Our target was a bacterial thioredoxin-dependent peroxiredoxin, an enzyme that reduces peroxides. The site, approached by a nanobody, combined an acidic loop with neighbouring helices and strands.

The target sequence: MKPRQKTPNLELNLINDTQWSLHKQEADSFTLLIFYRGLHCPVCKKQLESVKNHLDDLTERGIHVIGISMDTEKRAKKAGEEWDIDELPIGYELSRKTAEEWGLYFSEGISDKEPELFSEPGMFLVNSDGTLYFSSVQSMPFARPSIEDVIKAVDFIKDKDYPARGEA

The starting nanobody: QVQLVESGGGLVQAGGSLRLSCAASGSISSIDTIGWYRQAPGKQREVVATSKSDGSTKYADSVKGRFTISRDNDKNTVDLQMNNLKPEDTADYYCRALQFWSYNGVPIYWGQGTQVTVSS

All structures and binding effects here were computed, and would need experiments to confirm them. Residues were numbered sequentially along each chain, without an antibody scheme.

At the start, the binder's CDR2 lysines K52 and K58 formed salt bridges with target D86 and D84. In its CDR3 loop, R96 paired with target D56 and E87, while L98, W101, V106 and I108 supplied packing. Each trial changed the baseline, the best binder so far.

Trial 1, G105S, brought a large predicted loss. The glycine's backbone had hydrogen-bonded to target H64, and with serine the binder could not be placed reliably. Perhaps CDR3 needed a backbone shape that glycine adopts most easily.

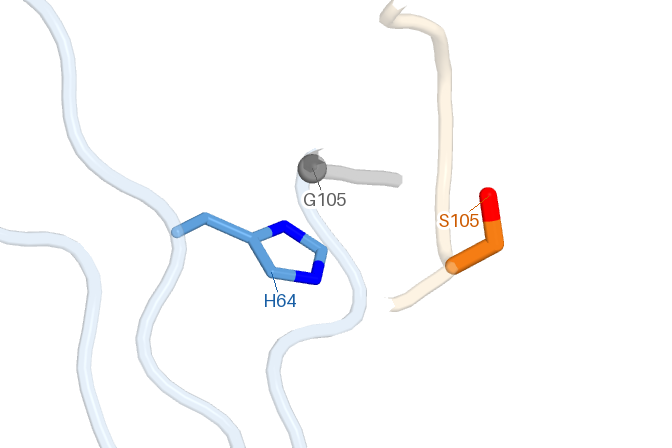
G105S overlaid on the earlier pose near target H64, with the old residue gray, the new orange and the target blue. Dashes in these pictures mark polar contacts in a single prediction; a bond that most other predictions lack is treated as absent in the text.

In trial 2, W101L+I108N sharply reduced predicted binding. The tryptophan had lain across a patch including target L14, L88 and P89, and the isoleucine against target L55 and D56. Both changes removed nonpolar surface, but neither could be blamed separately.

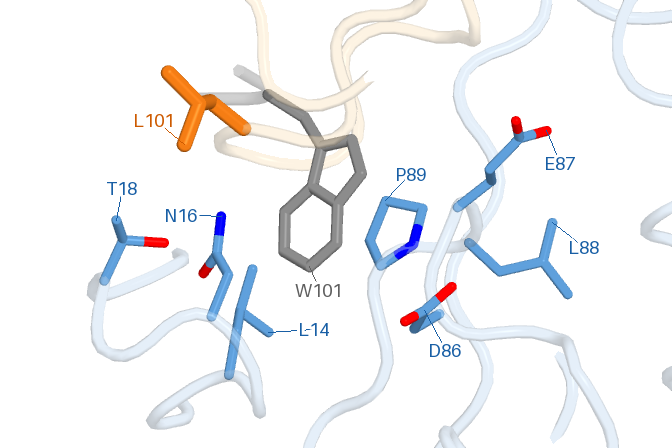
W101L overlaid on the earlier pose near target L14, L88 and P89.

Trial 3, N104H+V106A+I108E, also gave a large predicted loss, with no dependable pose. Alanine shortened a side chain that had rested on target L55 and P89, and glutamate may have been repelled by target D56.

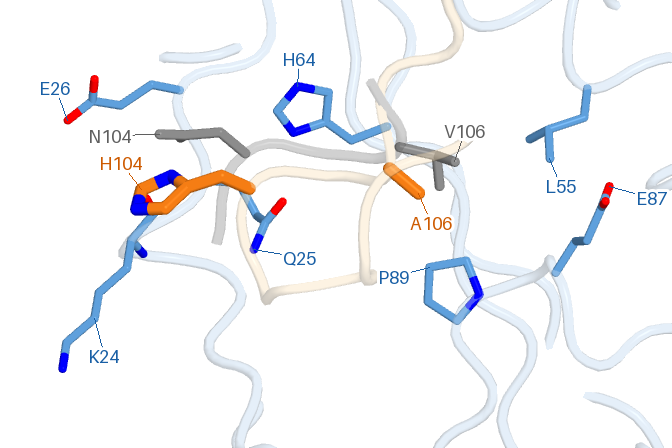
N104H+V106A overlaid on the earlier pose near target E26, L55 and P89.

With D32N+W101T+N104G in trial 4, predicted binding was reduced. The tryptophan's broad packing surface was gone, as was the asparagine that had bonded to the backbone of target E26. The pose was too uncertain to show what mattered.

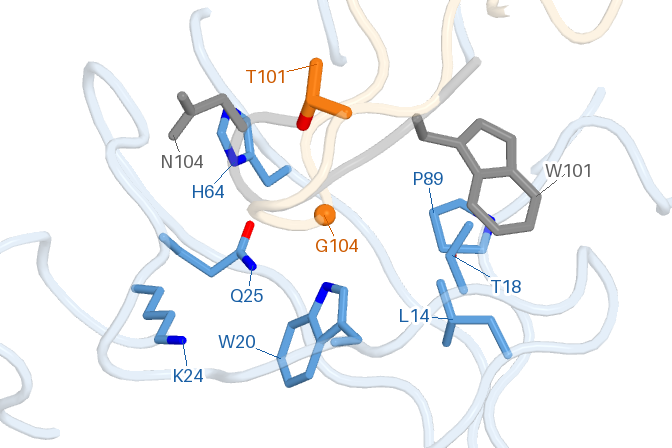
W101T+N104G with target L14, Q25 and P89.

Trial 5, D32H+T57L+N104Q, improved predicted binding and became the baseline. In CDR1, histidine settled against target D86 and E87, where aspartate had made no lasting contact, and binder T33 gained a hydrogen bond to that glutamate. Binder Q104 bonded through its backbone to target H64, while binder L57 stayed off the interface. Removing a negative charge near the acidic loop plausibly helped, though no change was isolated.

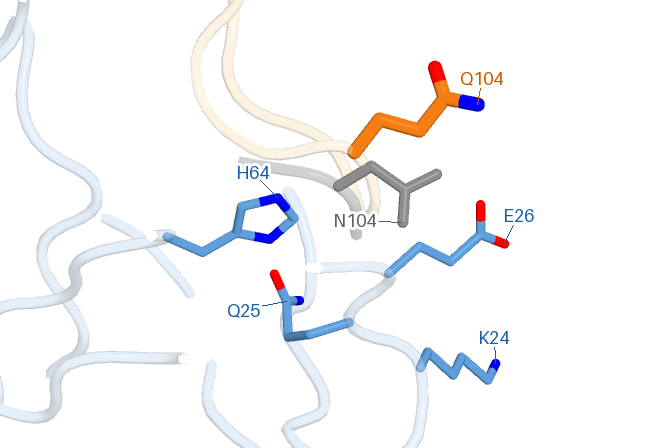
N104Q with target K24, Q25, E26 and H64.

Trial 6, L98V+G105D, greatly reduced predicted binding and left the pose unresolved. Valine may have been too short to reach target E87 as leucine had, and binder position 105 again lost its flexible glycine.

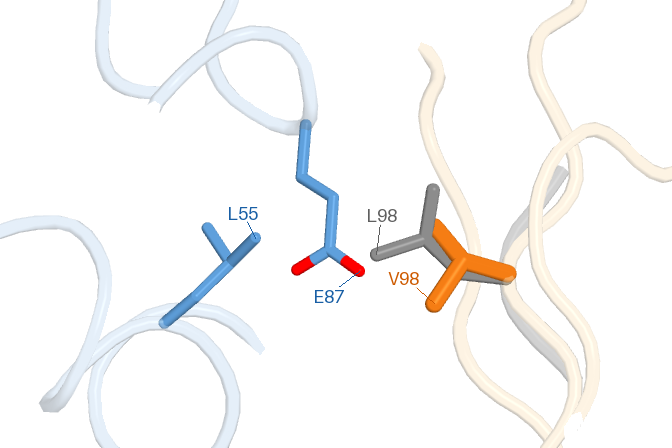
L98V overlaid on the earlier pose near target L55 and E87.

G105R alone, in trial 7, produced a predicted loss. Arginine only grazed target H64, as the baseline's glycine had, but binder V106 lost its packing against target P89. This suggested that a side chain here disturbed the neighbouring loop.

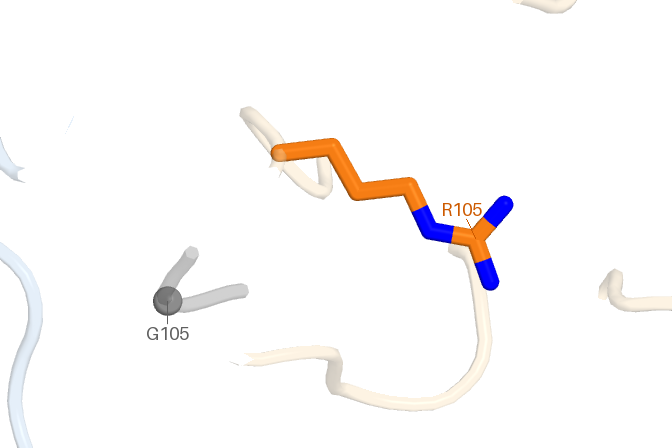
G105R, with the old binder overlaid on the new pose.

For trial 8, R96L+L98V, the predicted loss was large, and no clear pose emerged. Leucine could not replace arginine's salt bridge to target D56, and the side chain facing target E87 was shortened too.

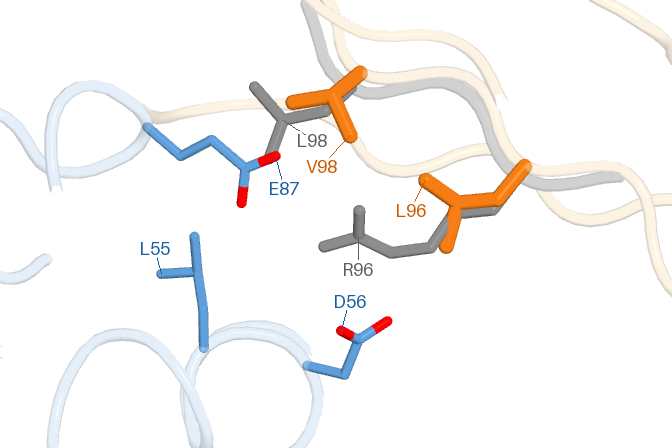
R96L+L98V overlaid on the earlier pose near target L55, D56 and E87.

Trial 9, V106M+I108G, cut predicted binding steeply. Valine had packed against target P89, and isoleucine against target L55 and D56. Methionine may have crowded one spot while glycine emptied the other, although the new placement was unreliable.

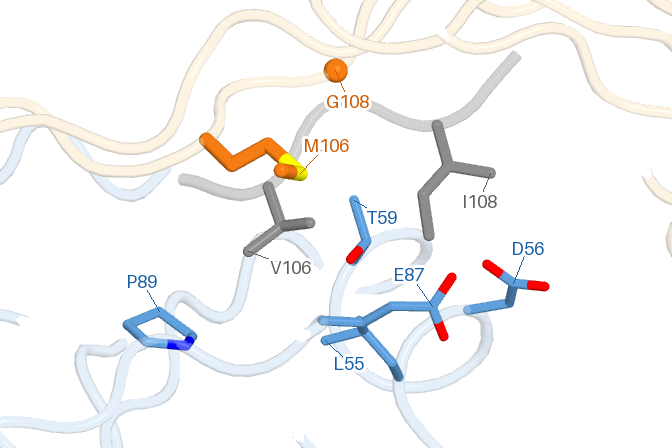
V106M+I108G with target L55, D56, T59 and P89.

In trial 10, K58L+Y103T+I108Y led to a large predicted loss, without a trustworthy pose. It removed a salt bridge to target D84, took away a ring lying against target K24, and added bulk near target L55. Any of these could have contributed.

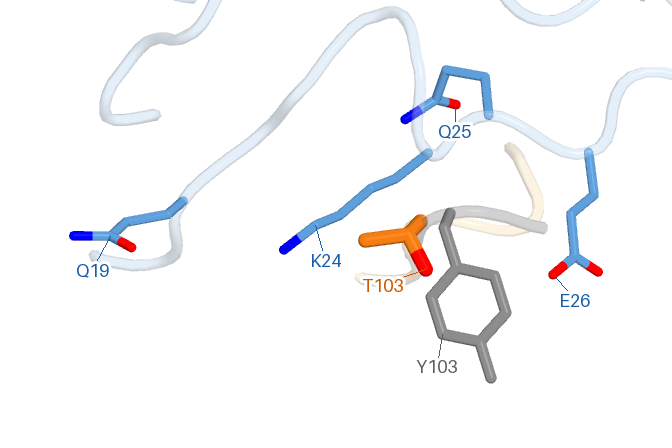
Y103T with target Q19, K24, Q25 and E26.

Trial 11, S102Y, left predicted binding essentially unchanged. Serine had just brushed target Q25, whereas tyrosine leaned on target T18. The new contact brought no evident benefit, and the baseline stayed.

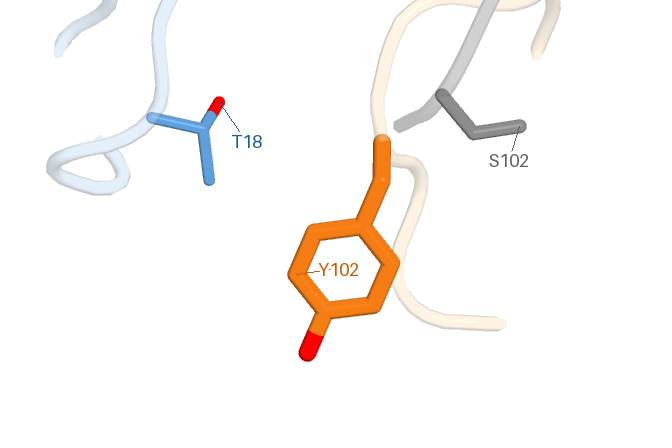
S102Y with target T18.

Under trial 12's R96S+Y103D+G105A, predicted binding was much reduced and the pose indeterminate. The binder gave up its salt bridge to target D56, its ring against target K24 and its glycine, while growing more negative beside an acidic site.

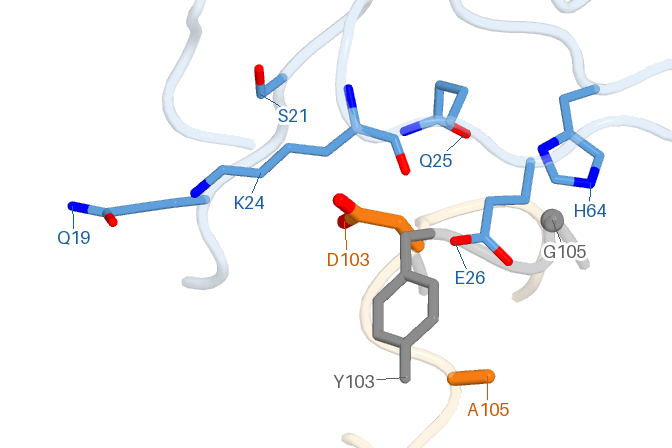
Y103D+G105A with target K24, E26 and H64.

Trial 13, H32Y+G105N, gave a large predicted loss. Tyrosine merely skimmed target D86, where histidine had packed against both it and E87. Binder T33 lost its bond to target E87, and binder V106 came off target P89, echoing G105R.

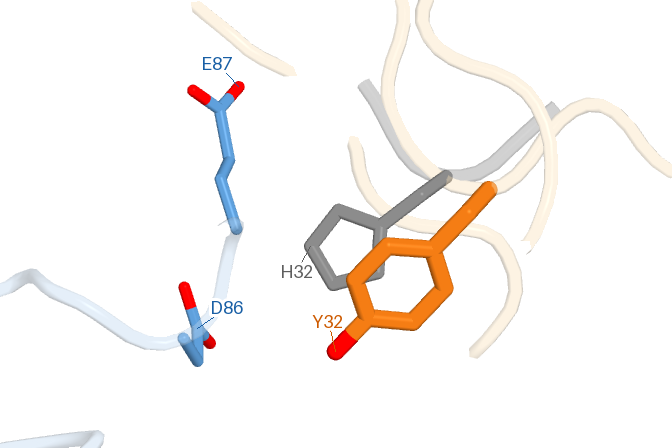
H32Y with target D86 and E87.

Trial 14, Y103H, gave a predicted gain and was carried forward. Histidine kept the packing against target K24 and the backbone hydrogen bond with target E26, and added contact with target S21. The smaller ring probably fitted this polar surface more closely.

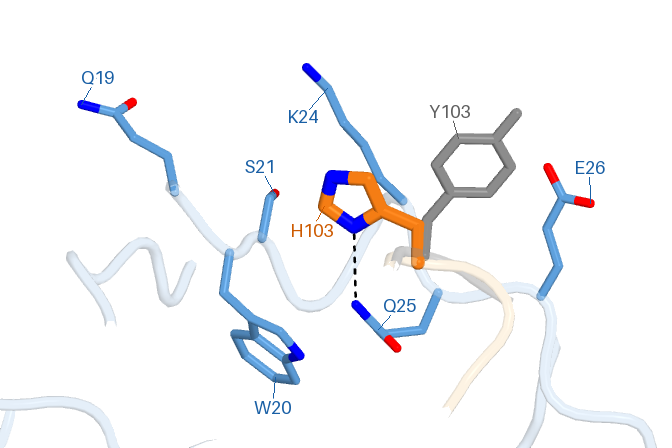
Y103H with target S21, K24 and E26.

In trial 15, W101T+P107A greatly improved predicted binding and set a new baseline. The tryptophan had covered target L14 and P89, yet neither new residue held a steady contact. Instead, binder Q104 now packed against target L14 and hydrogen-bonded to N16, while binder H103 switched its backbone bond from target E26 to Q25.

Removing a bulky ring and a rigid proline may have let CDR3 resettle. W101T had also appeared in trial 4's predicted loss, but with glycine at 104 and proline at 107, so its value may have depended on its neighbours.

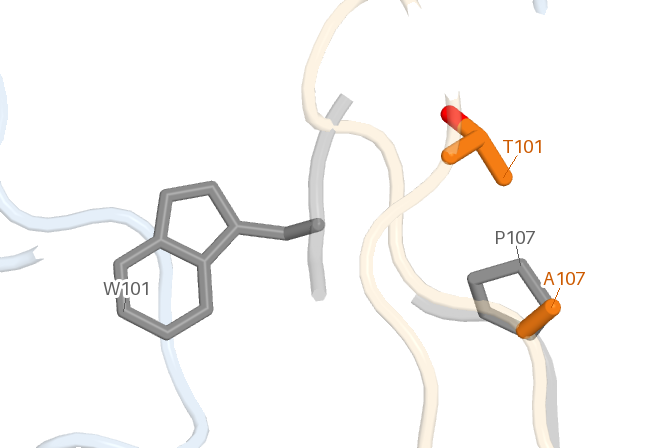
W101T+P107A, with the old binder overlaid on the new pose.

Trial 16, R96K+F100N, strongly reduced predicted binding. Lysine preserved the salt bridge to target D56, but phenylalanine's packing across target E87, L88 and P89 gave way to an asparagine touching target N16. The pose shifted, and binder Q104 lost its hold on target L14, N16 and T18. The missing ring seemed the likelier cause, though it was not tested alone.

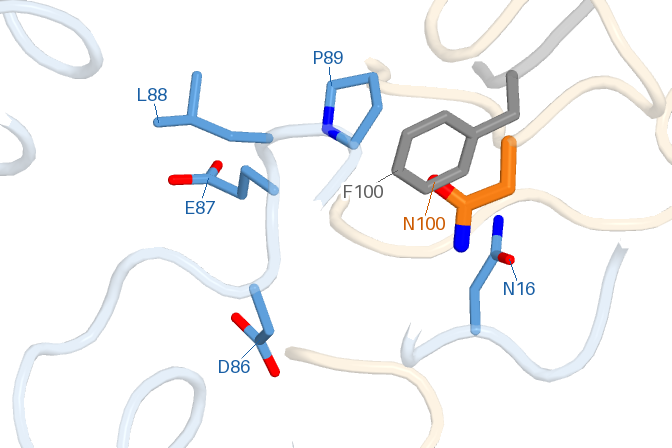
F100N with target N16, E87, L88 and P89.

Q104H+I108H, trial 17, brought a large predicted loss and no convincing pose. Histidine may have been unable to copy glutamine's hydrogen bonds to target N16 and T18, or isoleucine's fit against target L55, D56 and T59.

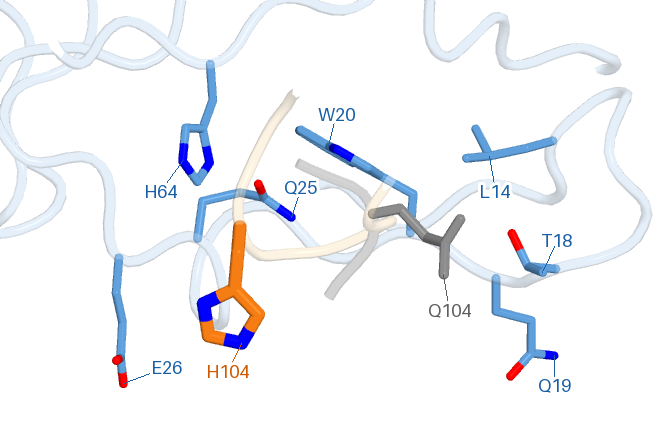
Q104H overlaid on the earlier pose near target L14, T18 and W20.

In trial 18, K58R+L98N reduced predicted binding severely. Arginine kept the salt bridge to target D84, and asparagine added a hydrogen bond to target E87, but binder T33 and F100 lost their contacts with that glutamate. With other contacts gained elsewhere, the interface did not readily explain so large an effect.

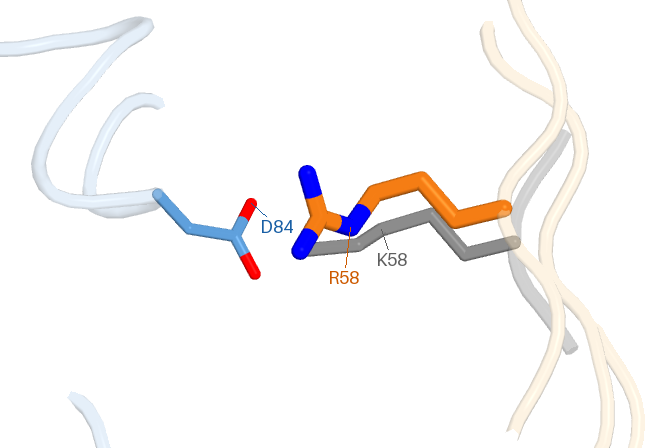
K58R with target D84.

The best design overall came from trial 15, carrying D32H+T57L+W101T+Y103H+N104Q+P107A for a large predicted gain over the start.

Its sequence: QVQLVESGGGLVQAGGSLRLSCAASGSISSIHTIGWYRQAPGKQREVVATSKSDGSLKYADSVKGRFTISRDNDKNTVDLQMNNLKPEDTADYYCRALQFTSHQGVAIYWGQGTQVTVSS

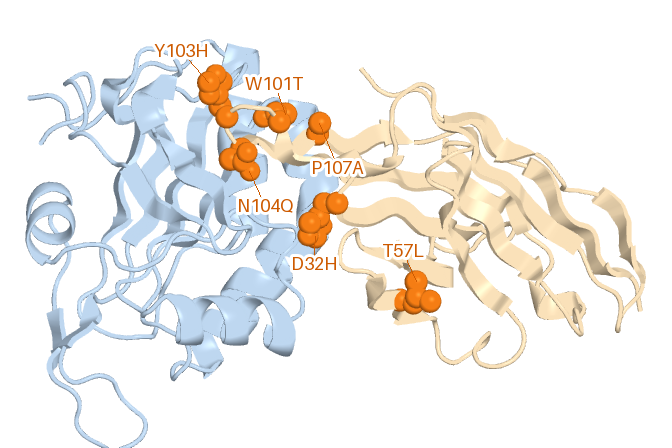
The final complex, with the target pale blue, the binder pale orange and the changed side chains as orange spheres.

So what did this target want? The predictions favored positive binder residues facing its acids: K52 and K58 at the D84 and D86 patch, and R96 at target D56, supported by a hydrogen bond from framework W110. Binder H32, T33 and L98 gathered around target E87. For nonpolar packing, they favored an aromatic F100 over target L88 and P89, and branched V106 and I108 against target L55 and T59. On the polar side, they preferred a compact H103 beside target K24, and Q104 hydrogen-bonding to target N16 and T18.

They also favored glycine at binder position 105, and threonine at 101 together with alanine at 107, probably for loop shape. The things to avoid were any side chain at 105 and, judging from combined changes, stripping positive charges or replacing the nonpolar residues at 98, 100, 106 and 108.